Residue replacements in a minibinder for aminodeoxychorismate/anthranilate synthase component II

The target was aminodeoxychorismate/anthranilate synthase component II from Flavobacteriales.

Target sequence: MKSKNIKVVVIDNYDSFTFNLVHYLESLSADVKVIRKDQVEEKHFDNIKHILISPGPGHPNEYTYLDKIIYQYQNSHSILGICLGHQYLASYYGSTLYNLKKVRHGISSELRVVDHEGLFKNIPKKFKIGHYHSWNVKKLSNDLTETALNNNGLNMAFRHKRLNIFGVQFHPESILTEHGKEILKNWLLI

Starting binder sequence: SEEERRRRRMRRFLKAEVKMMLYYQGGYLTDEDIEALVEAYMKNAGLSEEEVREVIEEVLREQ

Structure prediction before any mutation:
Amino acid sequence: MKSKNIKVVVIDNYDSFTFNLVHYLESLSADVKVIRKDQVEEKHFDNIKHILISPGPGHPNEYTYLDKIIYQYQNSHSILGICLGHQYLASYYGSTLYNLKKVRHGISSELRVVDHEGLFKNIPKKFKIGHYHSWNVKKLSNDLTETALNNNGLNMAFRHKRLNIFGVQFHPESILTEHGKEILKNWLLI
Amino acid sequence: SEEERRRRRMRRFLKAEVKMMLYYQGGYLTDEDIEALVEAYMKNAGLSEEEVREVIEEVLREQ
Repeated sequence: MKSKNIKVVVIDNYDSFTFNLVHYLESLSADVKVIRKDQVEEKHFDNIKHILISPGPGHPNEYTYLDKIIYQYQNSHSILGICLGHQYLASYYGSTLYNLKKVRHGISSELRVVDHEGLFKNIPKKFKIGHYHSWNVKKLSNDLTETALNNNGLNMAFRHKRLNIFGVQFHPESILTEHGKEILKNWLLI
Repeated sequence: SEEERRRRRMRRFLKAEVKMMLYYQGGYLTDEDIEALVEAYMKNAGLSEEEVREVIEEVLREQ
């Protein structure tokens, strides 16, 4: 089922992935507005229900300018963070992160879904994902539930226990990721 | 044609993905990374092996 005329604001942290992400969202019939991270204002979130925080460089502690936006909209909006956005949201809610230090992680691994509510509704339990990141969640806060892991036990997704706040460490917009478009479709319907 | 537009879009996706991988991987891709890209783009994006390898080489030359 197509997500018709759902309005999405994408907070753009890195242009290369924003293109792929916008394409997938538009193919799902979303009406997408892209706002660069340095131009984000509270008025941009009026009359929309879906906020997507894109991948990006650096450490999530460089992105605390978003704290006011999350504080304002967390109870009324559906918010998804991808890669950097996942890390930022996890940290915002009190999770700890760690650096994977070595460029030893492959660009692909197998994901295992452990909670099929929300993003993973009707998604197979195991599938290949694309991931390329240097930071990962070490310990999720008590406010968040782990929803997926990779085959090395690394956290790959969470949902907030009470709010419509979601994170995926992998890249649903990547061709390496199986079911990425369906995961985005599931999010748009929440 | 629609097929030509689709192939251009898939090549653009591949370029963007390779650039992001290089960013997080410290400026290089292993042989295993390249083979994973080739397999995925052939299977899921319908590009030929030659097309995928040509795009990857192009991005590597640009850095």

All structures and outcomes described here came from computational prediction and may not reflect real binding.

The first variant carried E17M in binder helix 1, where the glutamate hydrogen-bonded to target Y132 and S174 and lay against target L176. It was predicted to be severely damaging relative to the starting design, which remained the current lead. Methionine touched target F17 and S174 but made neither hydrogen bond, suggesting that this site needed a polar partner for its hydroxyl groups.

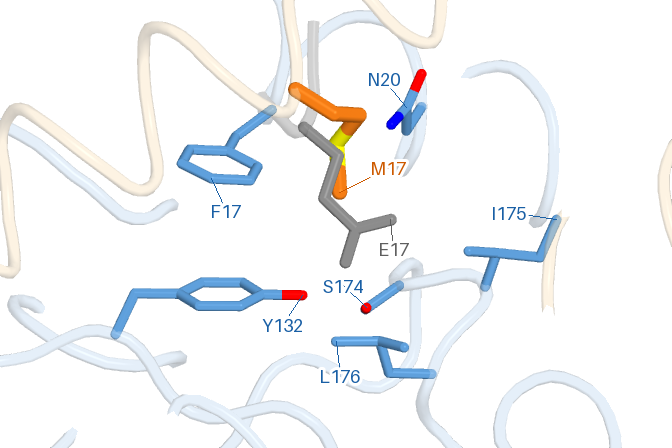
E17M near target F17, Y132, S174 and L176, with the old side chain gray, the new one orange and target residues blue. In every panel, a dashed line is a polar contact in that particular model; the description keeps to bonds found in a majority of the models.

Y41L replaced a helix 2 tyrosine that rested against target I175. The prediction was damaging, and the tyrosine stayed. Leucine still reached target I175, but binder N44 lost its hydrogen bond to that residue's backbone. A broad ring may have supported this region better than a smaller aliphatic group.

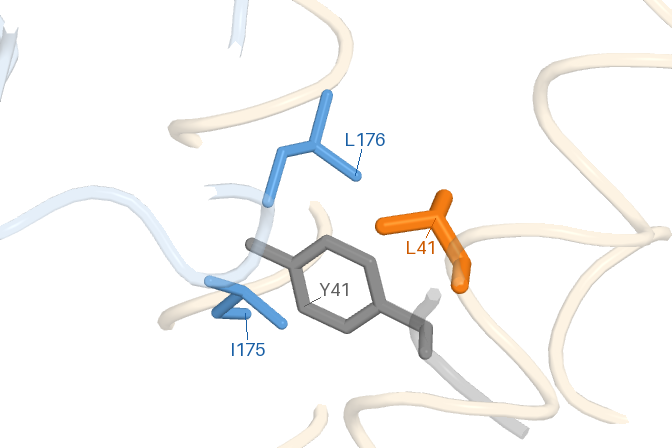
Y41L with target I175 and L176.

Q25M altered a helix 1 glutamine that only grazed target V103, H105 and I107. This replacement was predicted to be advantageous and gave a new current lead. Methionine settled against target R104, H105, I107 and Y132, its flexible nonpolar chain probably filling space that the amide had used poorly.

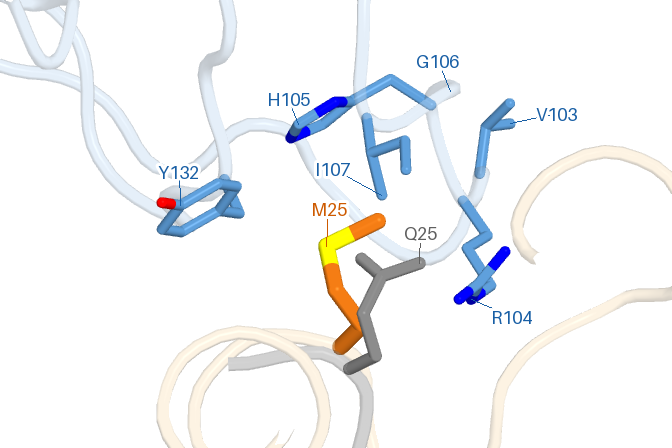
Q25M with target R104, H105, I107 and Y132.

In M21E/Y28E, the original helix 1 methionine contacted target I107, Y132 and L176, and the loop tyrosine hydrogen-bonded through its backbone to target R104. The pair was predicted to be damaging and was dropped. Binder E21 formed a salt bridge with target R104 but left target L176, while binder E28 hardly met the arginine. Placing charge on a largely nonpolar patch may have cost more than the bridge returned, although neither replacement was tested alone.

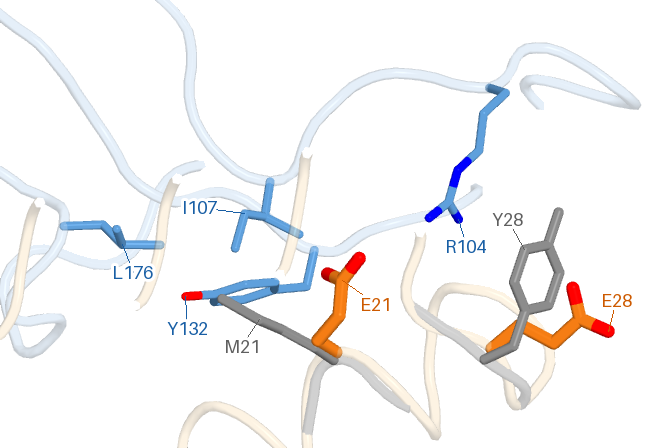
M21E/Y28E with target R104, I107, Y132 and L176.

F13L exchanged a helix 1 phenylalanine that lay across target F19, N20, H23, Y24 and I175. Predicted to be advantageous, the variant became the current lead. Leucine kept target F19, N20 and H23, and its backbone hydrogen-bonded to target N20. The smaller side chain plausibly let the binder helix sit more comfortably against the target helix.

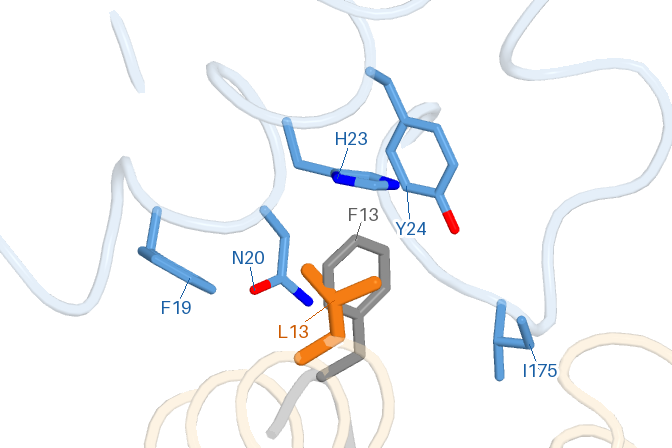
F13L with target F19, N20, H23, Y24 and I175.

A16N enlarged a helix 1 alanine that touched target F19. It was predicted to be tolerated, with no clear gain, and was not adopted. Asparagine made the same contact, so the position apparently had spare room but offered the amide no partner.

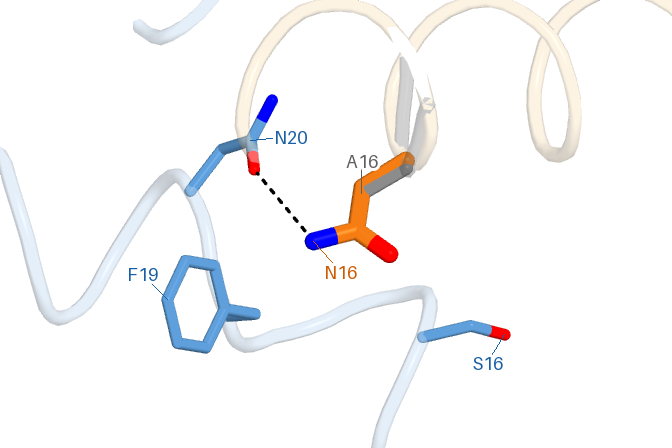
A16N with target S16, F19 and N20.

Y41M returned to the binder tyrosine beside target I175. A damaging effect was predicted, leaving the current lead unchanged. Methionine kept the contact, and binder N44 even regained its hydrogen bond to the target I175 backbone. The contacts did not explain the result, though it again suggested a preference for the ring.

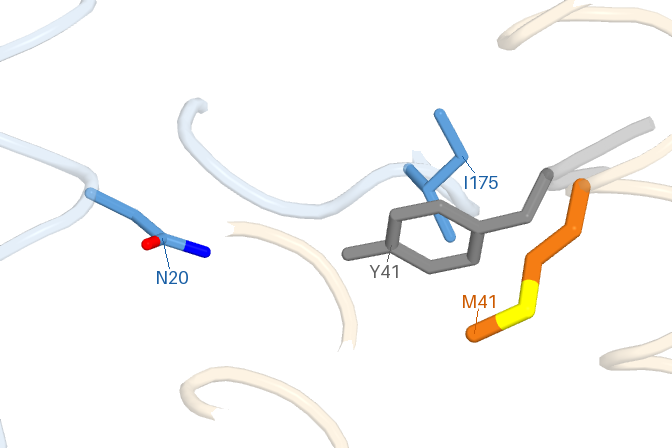
Y41M with target N20 and I175.

M20N replaced a helix 1 methionine that contacted target F17, Y132 and H171. The variant was predicted to be advantageous and took over as the current lead. Asparagine hydrogen-bonded to target S16 and still touched target F17, which binder L13 and A16 now also reached. A short polar side chain probably suited the polar loop and allowed a closer approach to that ring.

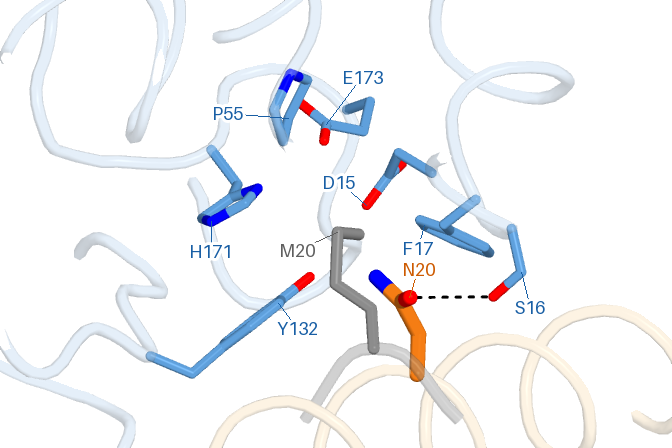
M20N with target D15, S16, F17, Y132 and H171.

E17D/L29I changed the binder glutamate, then hydrogen-bonded to target S174 and the target I175 backbone, and a loop leucine that brushed target R104 and I107. The combination was predicted to be severely damaging and was discarded. Aspartate bonded to target Y132 instead, and isoleucine made no lasting contact. The shorter acid was a plausible cause, but this variant could not separate the replacements.

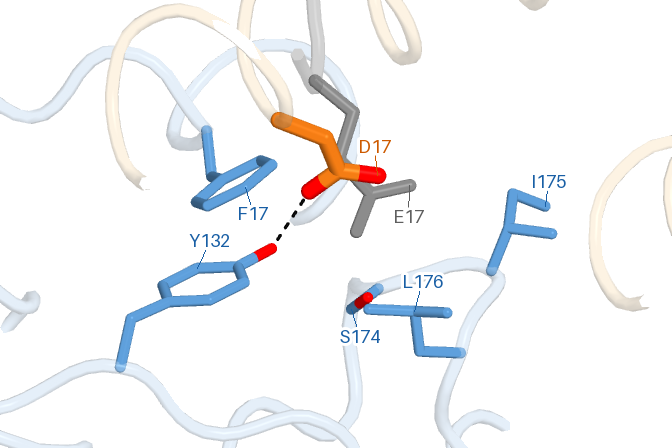
E17D with target F17, Y132, S174 and I175.

Y23L/L37Y involved a helix 1 tyrosine resting on target P57 and a helix 2 leucine against target I107. Together they were predicted to be tolerated, and the current lead was kept. Binder L23 lost the proline contact, whereas binder Y37 reached target L176 as well as I107. A loss and a gain may have cancelled, or both may have mattered little.

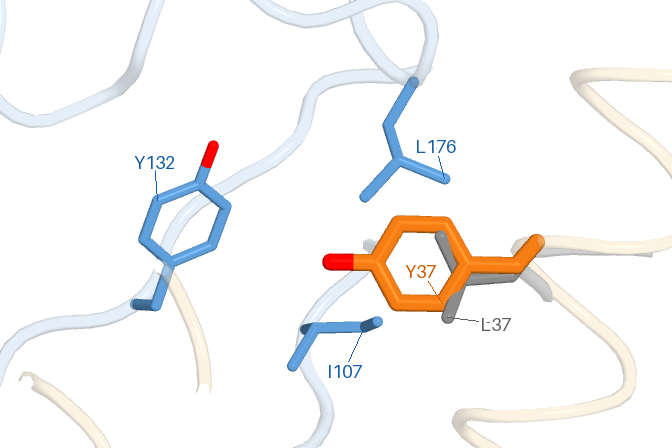
L37Y with target I107, Y132 and L176.

L13F restored the original residue where the binder leucine now contacted target F17, F19, N20 and I175. The reversal was predicted to be damaging, so leucine stayed. Phenylalanine gained target H23 but lost target F17 and I175, and binder E17 no longer bonded to the target I175 backbone. The ring was probably too bulky for the closer fit.

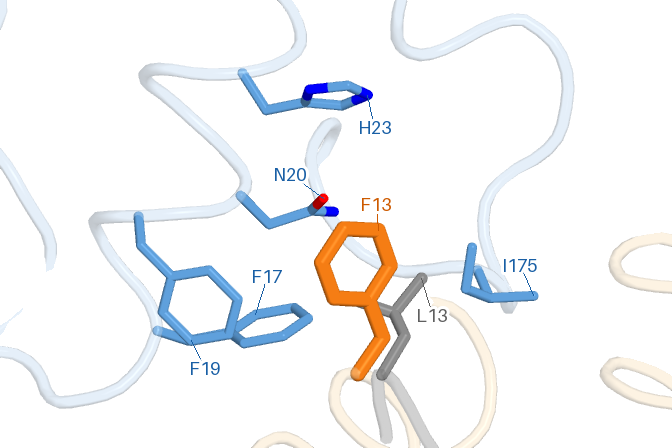
L13F with target F17, F19, N20, H23 and I175.

T30E/Y41I combined changes to a loop threonine at the fringe of target R104 and the tyrosine against target I175. The predicted effect was severely damaging, and neither was retained. Both new residues kept roughly the old contacts, but binder L13 and A16 lost target F17, suggesting a shift of helix 1. This agreed with the earlier losses at binder position 41, although T30E may have contributed.

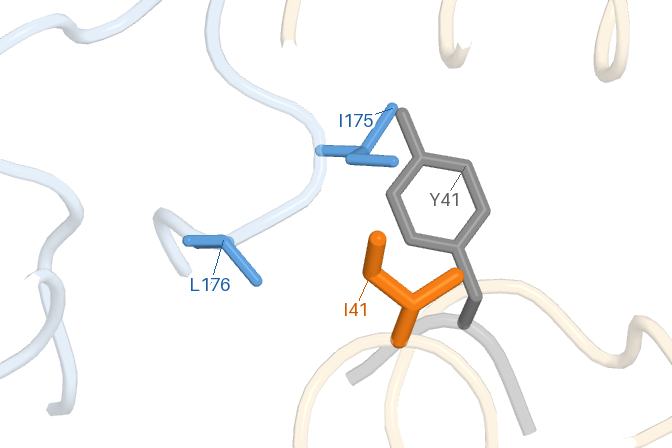
Y41I with target I175 and L176.

A16E introduced a charge where the binder alanine touched target F17 and F19. It was predicted to be tolerated but was not carried forward. Glutamate touched the same rings, its carboxylate presumably remaining exposed to solvent.

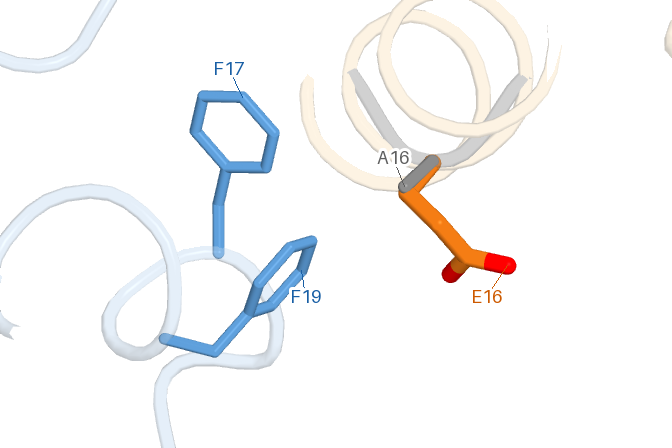
A16E with target F17 and F19.

L13I/M21I replaced the binder leucine against target F17, F19, N20 and I175 and the methionine against target I107, Y132 and L176. This pair was predicted to be advantageous and became the current lead. Binder I13 kept target F17 and N20, and binder I21 kept target I107 and Y132. Elsewhere, binder M10, M25 and Y28 gained contacts with target I175, H105 and R104, respectively. Compact branched side chains may have let these neighbors settle in, though neither replacement could be credited alone.

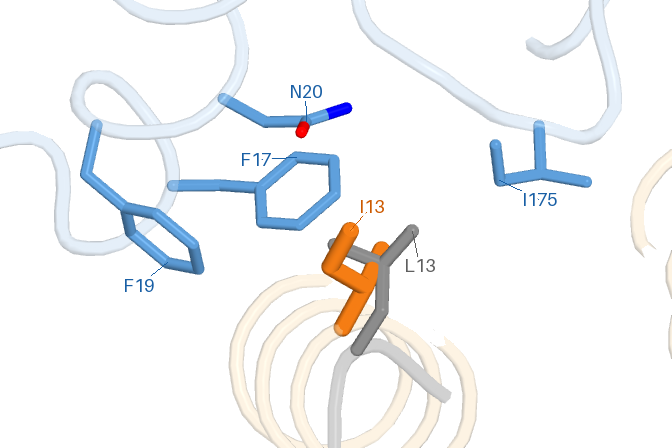
L13I with target F17, F19, N20 and I175.

E17D was next tested alone, at a binder glutamate that touched target F17 and hydrogen-bonded to target Y132, S174 and the I175 backbone. It was predicted to be severely damaging and was set aside. Aspartate kept the bonds to target S174 and I175 but lost target Y132 and F17, and binder I13 and A16 also left target F17. One methylene shorter, it apparently could not span the whole site.

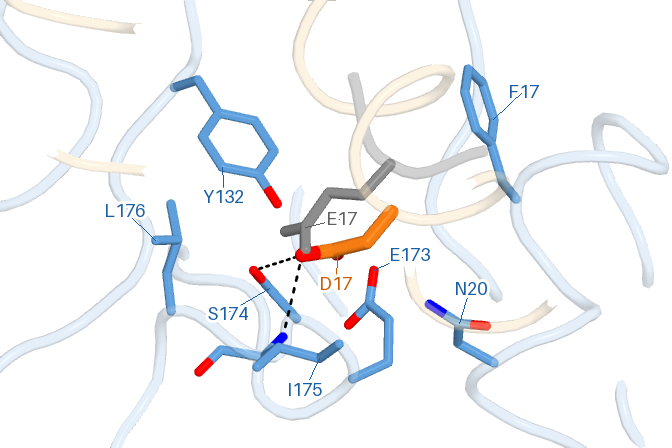
E17D with target F17, Y132, S174 and I175.

E17F put an aromatic ring in place of the same hydrogen-bonding glutamate. Here the prediction was also severely damaging, and the current lead stood. The new ring lay against target F17, Y132 and L176 without forming hydrogen bonds. As with methionine, nonpolar contact seemed a poor substitute for the carboxylate.

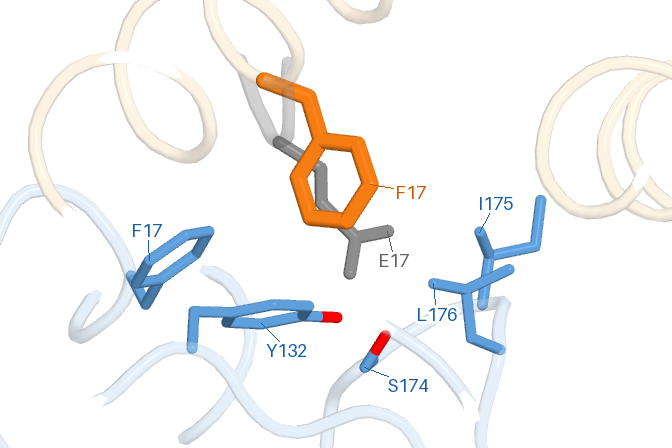
E17F with target F17, Y132, S174 and L176.

K43F removed a helix 2 lysine that formed a salt bridge with target E178. The replacement was predicted to be tolerated and was not adopted. Phenylalanine found no stable target contact, implying that the bridge contributed little, as is common for exposed ion pairs.

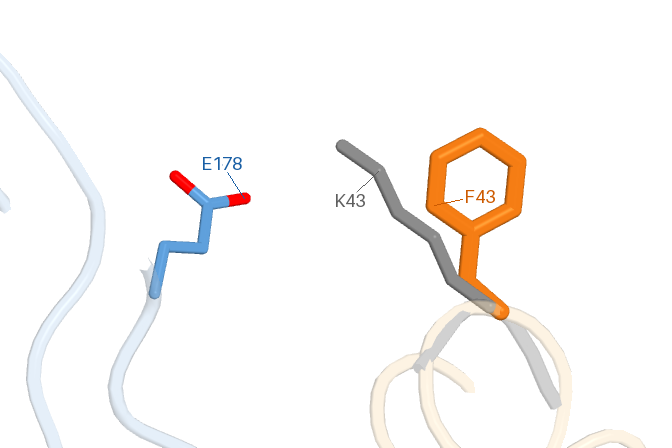
K43F with target E178.

E17D/D33E shortened the binder glutamate and lengthened a helix 2 aspartate, which formed a salt bridge with target R104 and both touched target I107 and hydrogen-bonded to its backbone. The variant was predicted to be severely damaging and was not kept. Binder E33 retained the bridge but lost the backbone bond, and binder D17 again missed target Y132 and F17. Because E17D alone had produced a similarly large loss, the effect of D33E remained unclear.

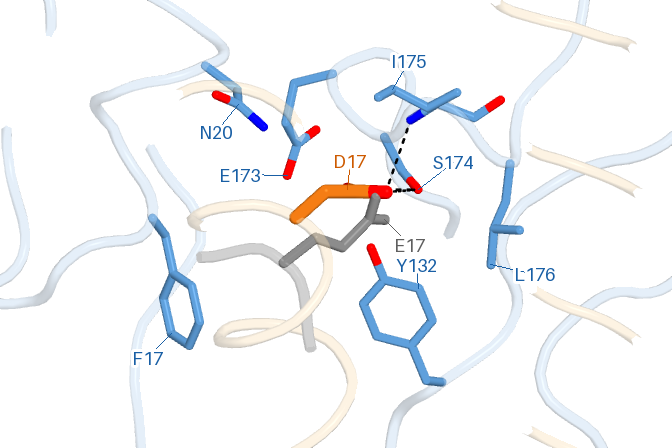
E17D with target F17, Y132, S174 and I175.

The best design overall carried F13I/M20N/M21I/Q25M. It was predicted to be far better than the starting design, and its interface was modelled with confidence.

Final binder sequence: SEEERRRRRMRRILKAEVKNILYYMGGYLTDEDIEALVEAYMKNAGLSEEEVREVIEEVLREQ

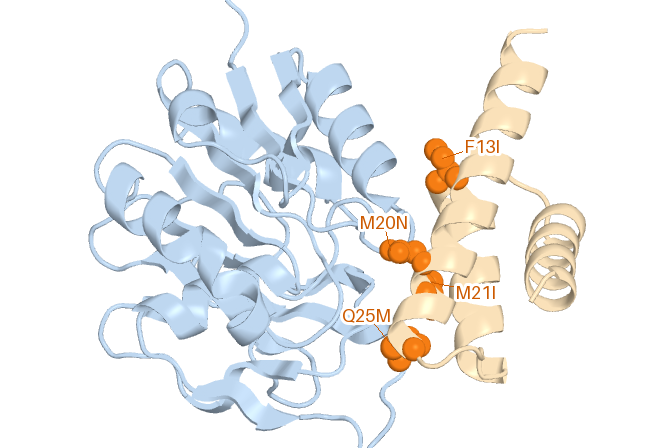
The final complex, with the target pale blue, the binder pale orange and side chains that differ from the start shown as orange spheres.

The predictions most strongly favored glutamate at binder position 17, long enough to link target Y132, S174 and the I175 backbone; aspartate, methionine and phenylalanine were all severely damaging there. Nearby, they favored an aliphatic residue over phenylalanine at binder position 13, against target F17 and N20, and asparagine at binder position 20, hydrogen-bonded to target D15 and S16. The patch around target I107 and Y132 favored nonpolar side chains, namely methionine at binder position 25 and, with less certainty, isoleucine at 21, where glutamate was part of a damaging pair. Beside target I175, binder position 41 favored tyrosine over the aliphatic residues tried. Binder Y24 and D33 added hydrogen bonds to the target backbone at G56 and I107, but neither was varied alone, while binder positions 16 and 43 appeared permissive. Overall, the predictions favored close nonpolar fit around precisely placed polar groups, and disfavored shortening the central acid or trading its hydrogen bonds for hydrophobic bulk.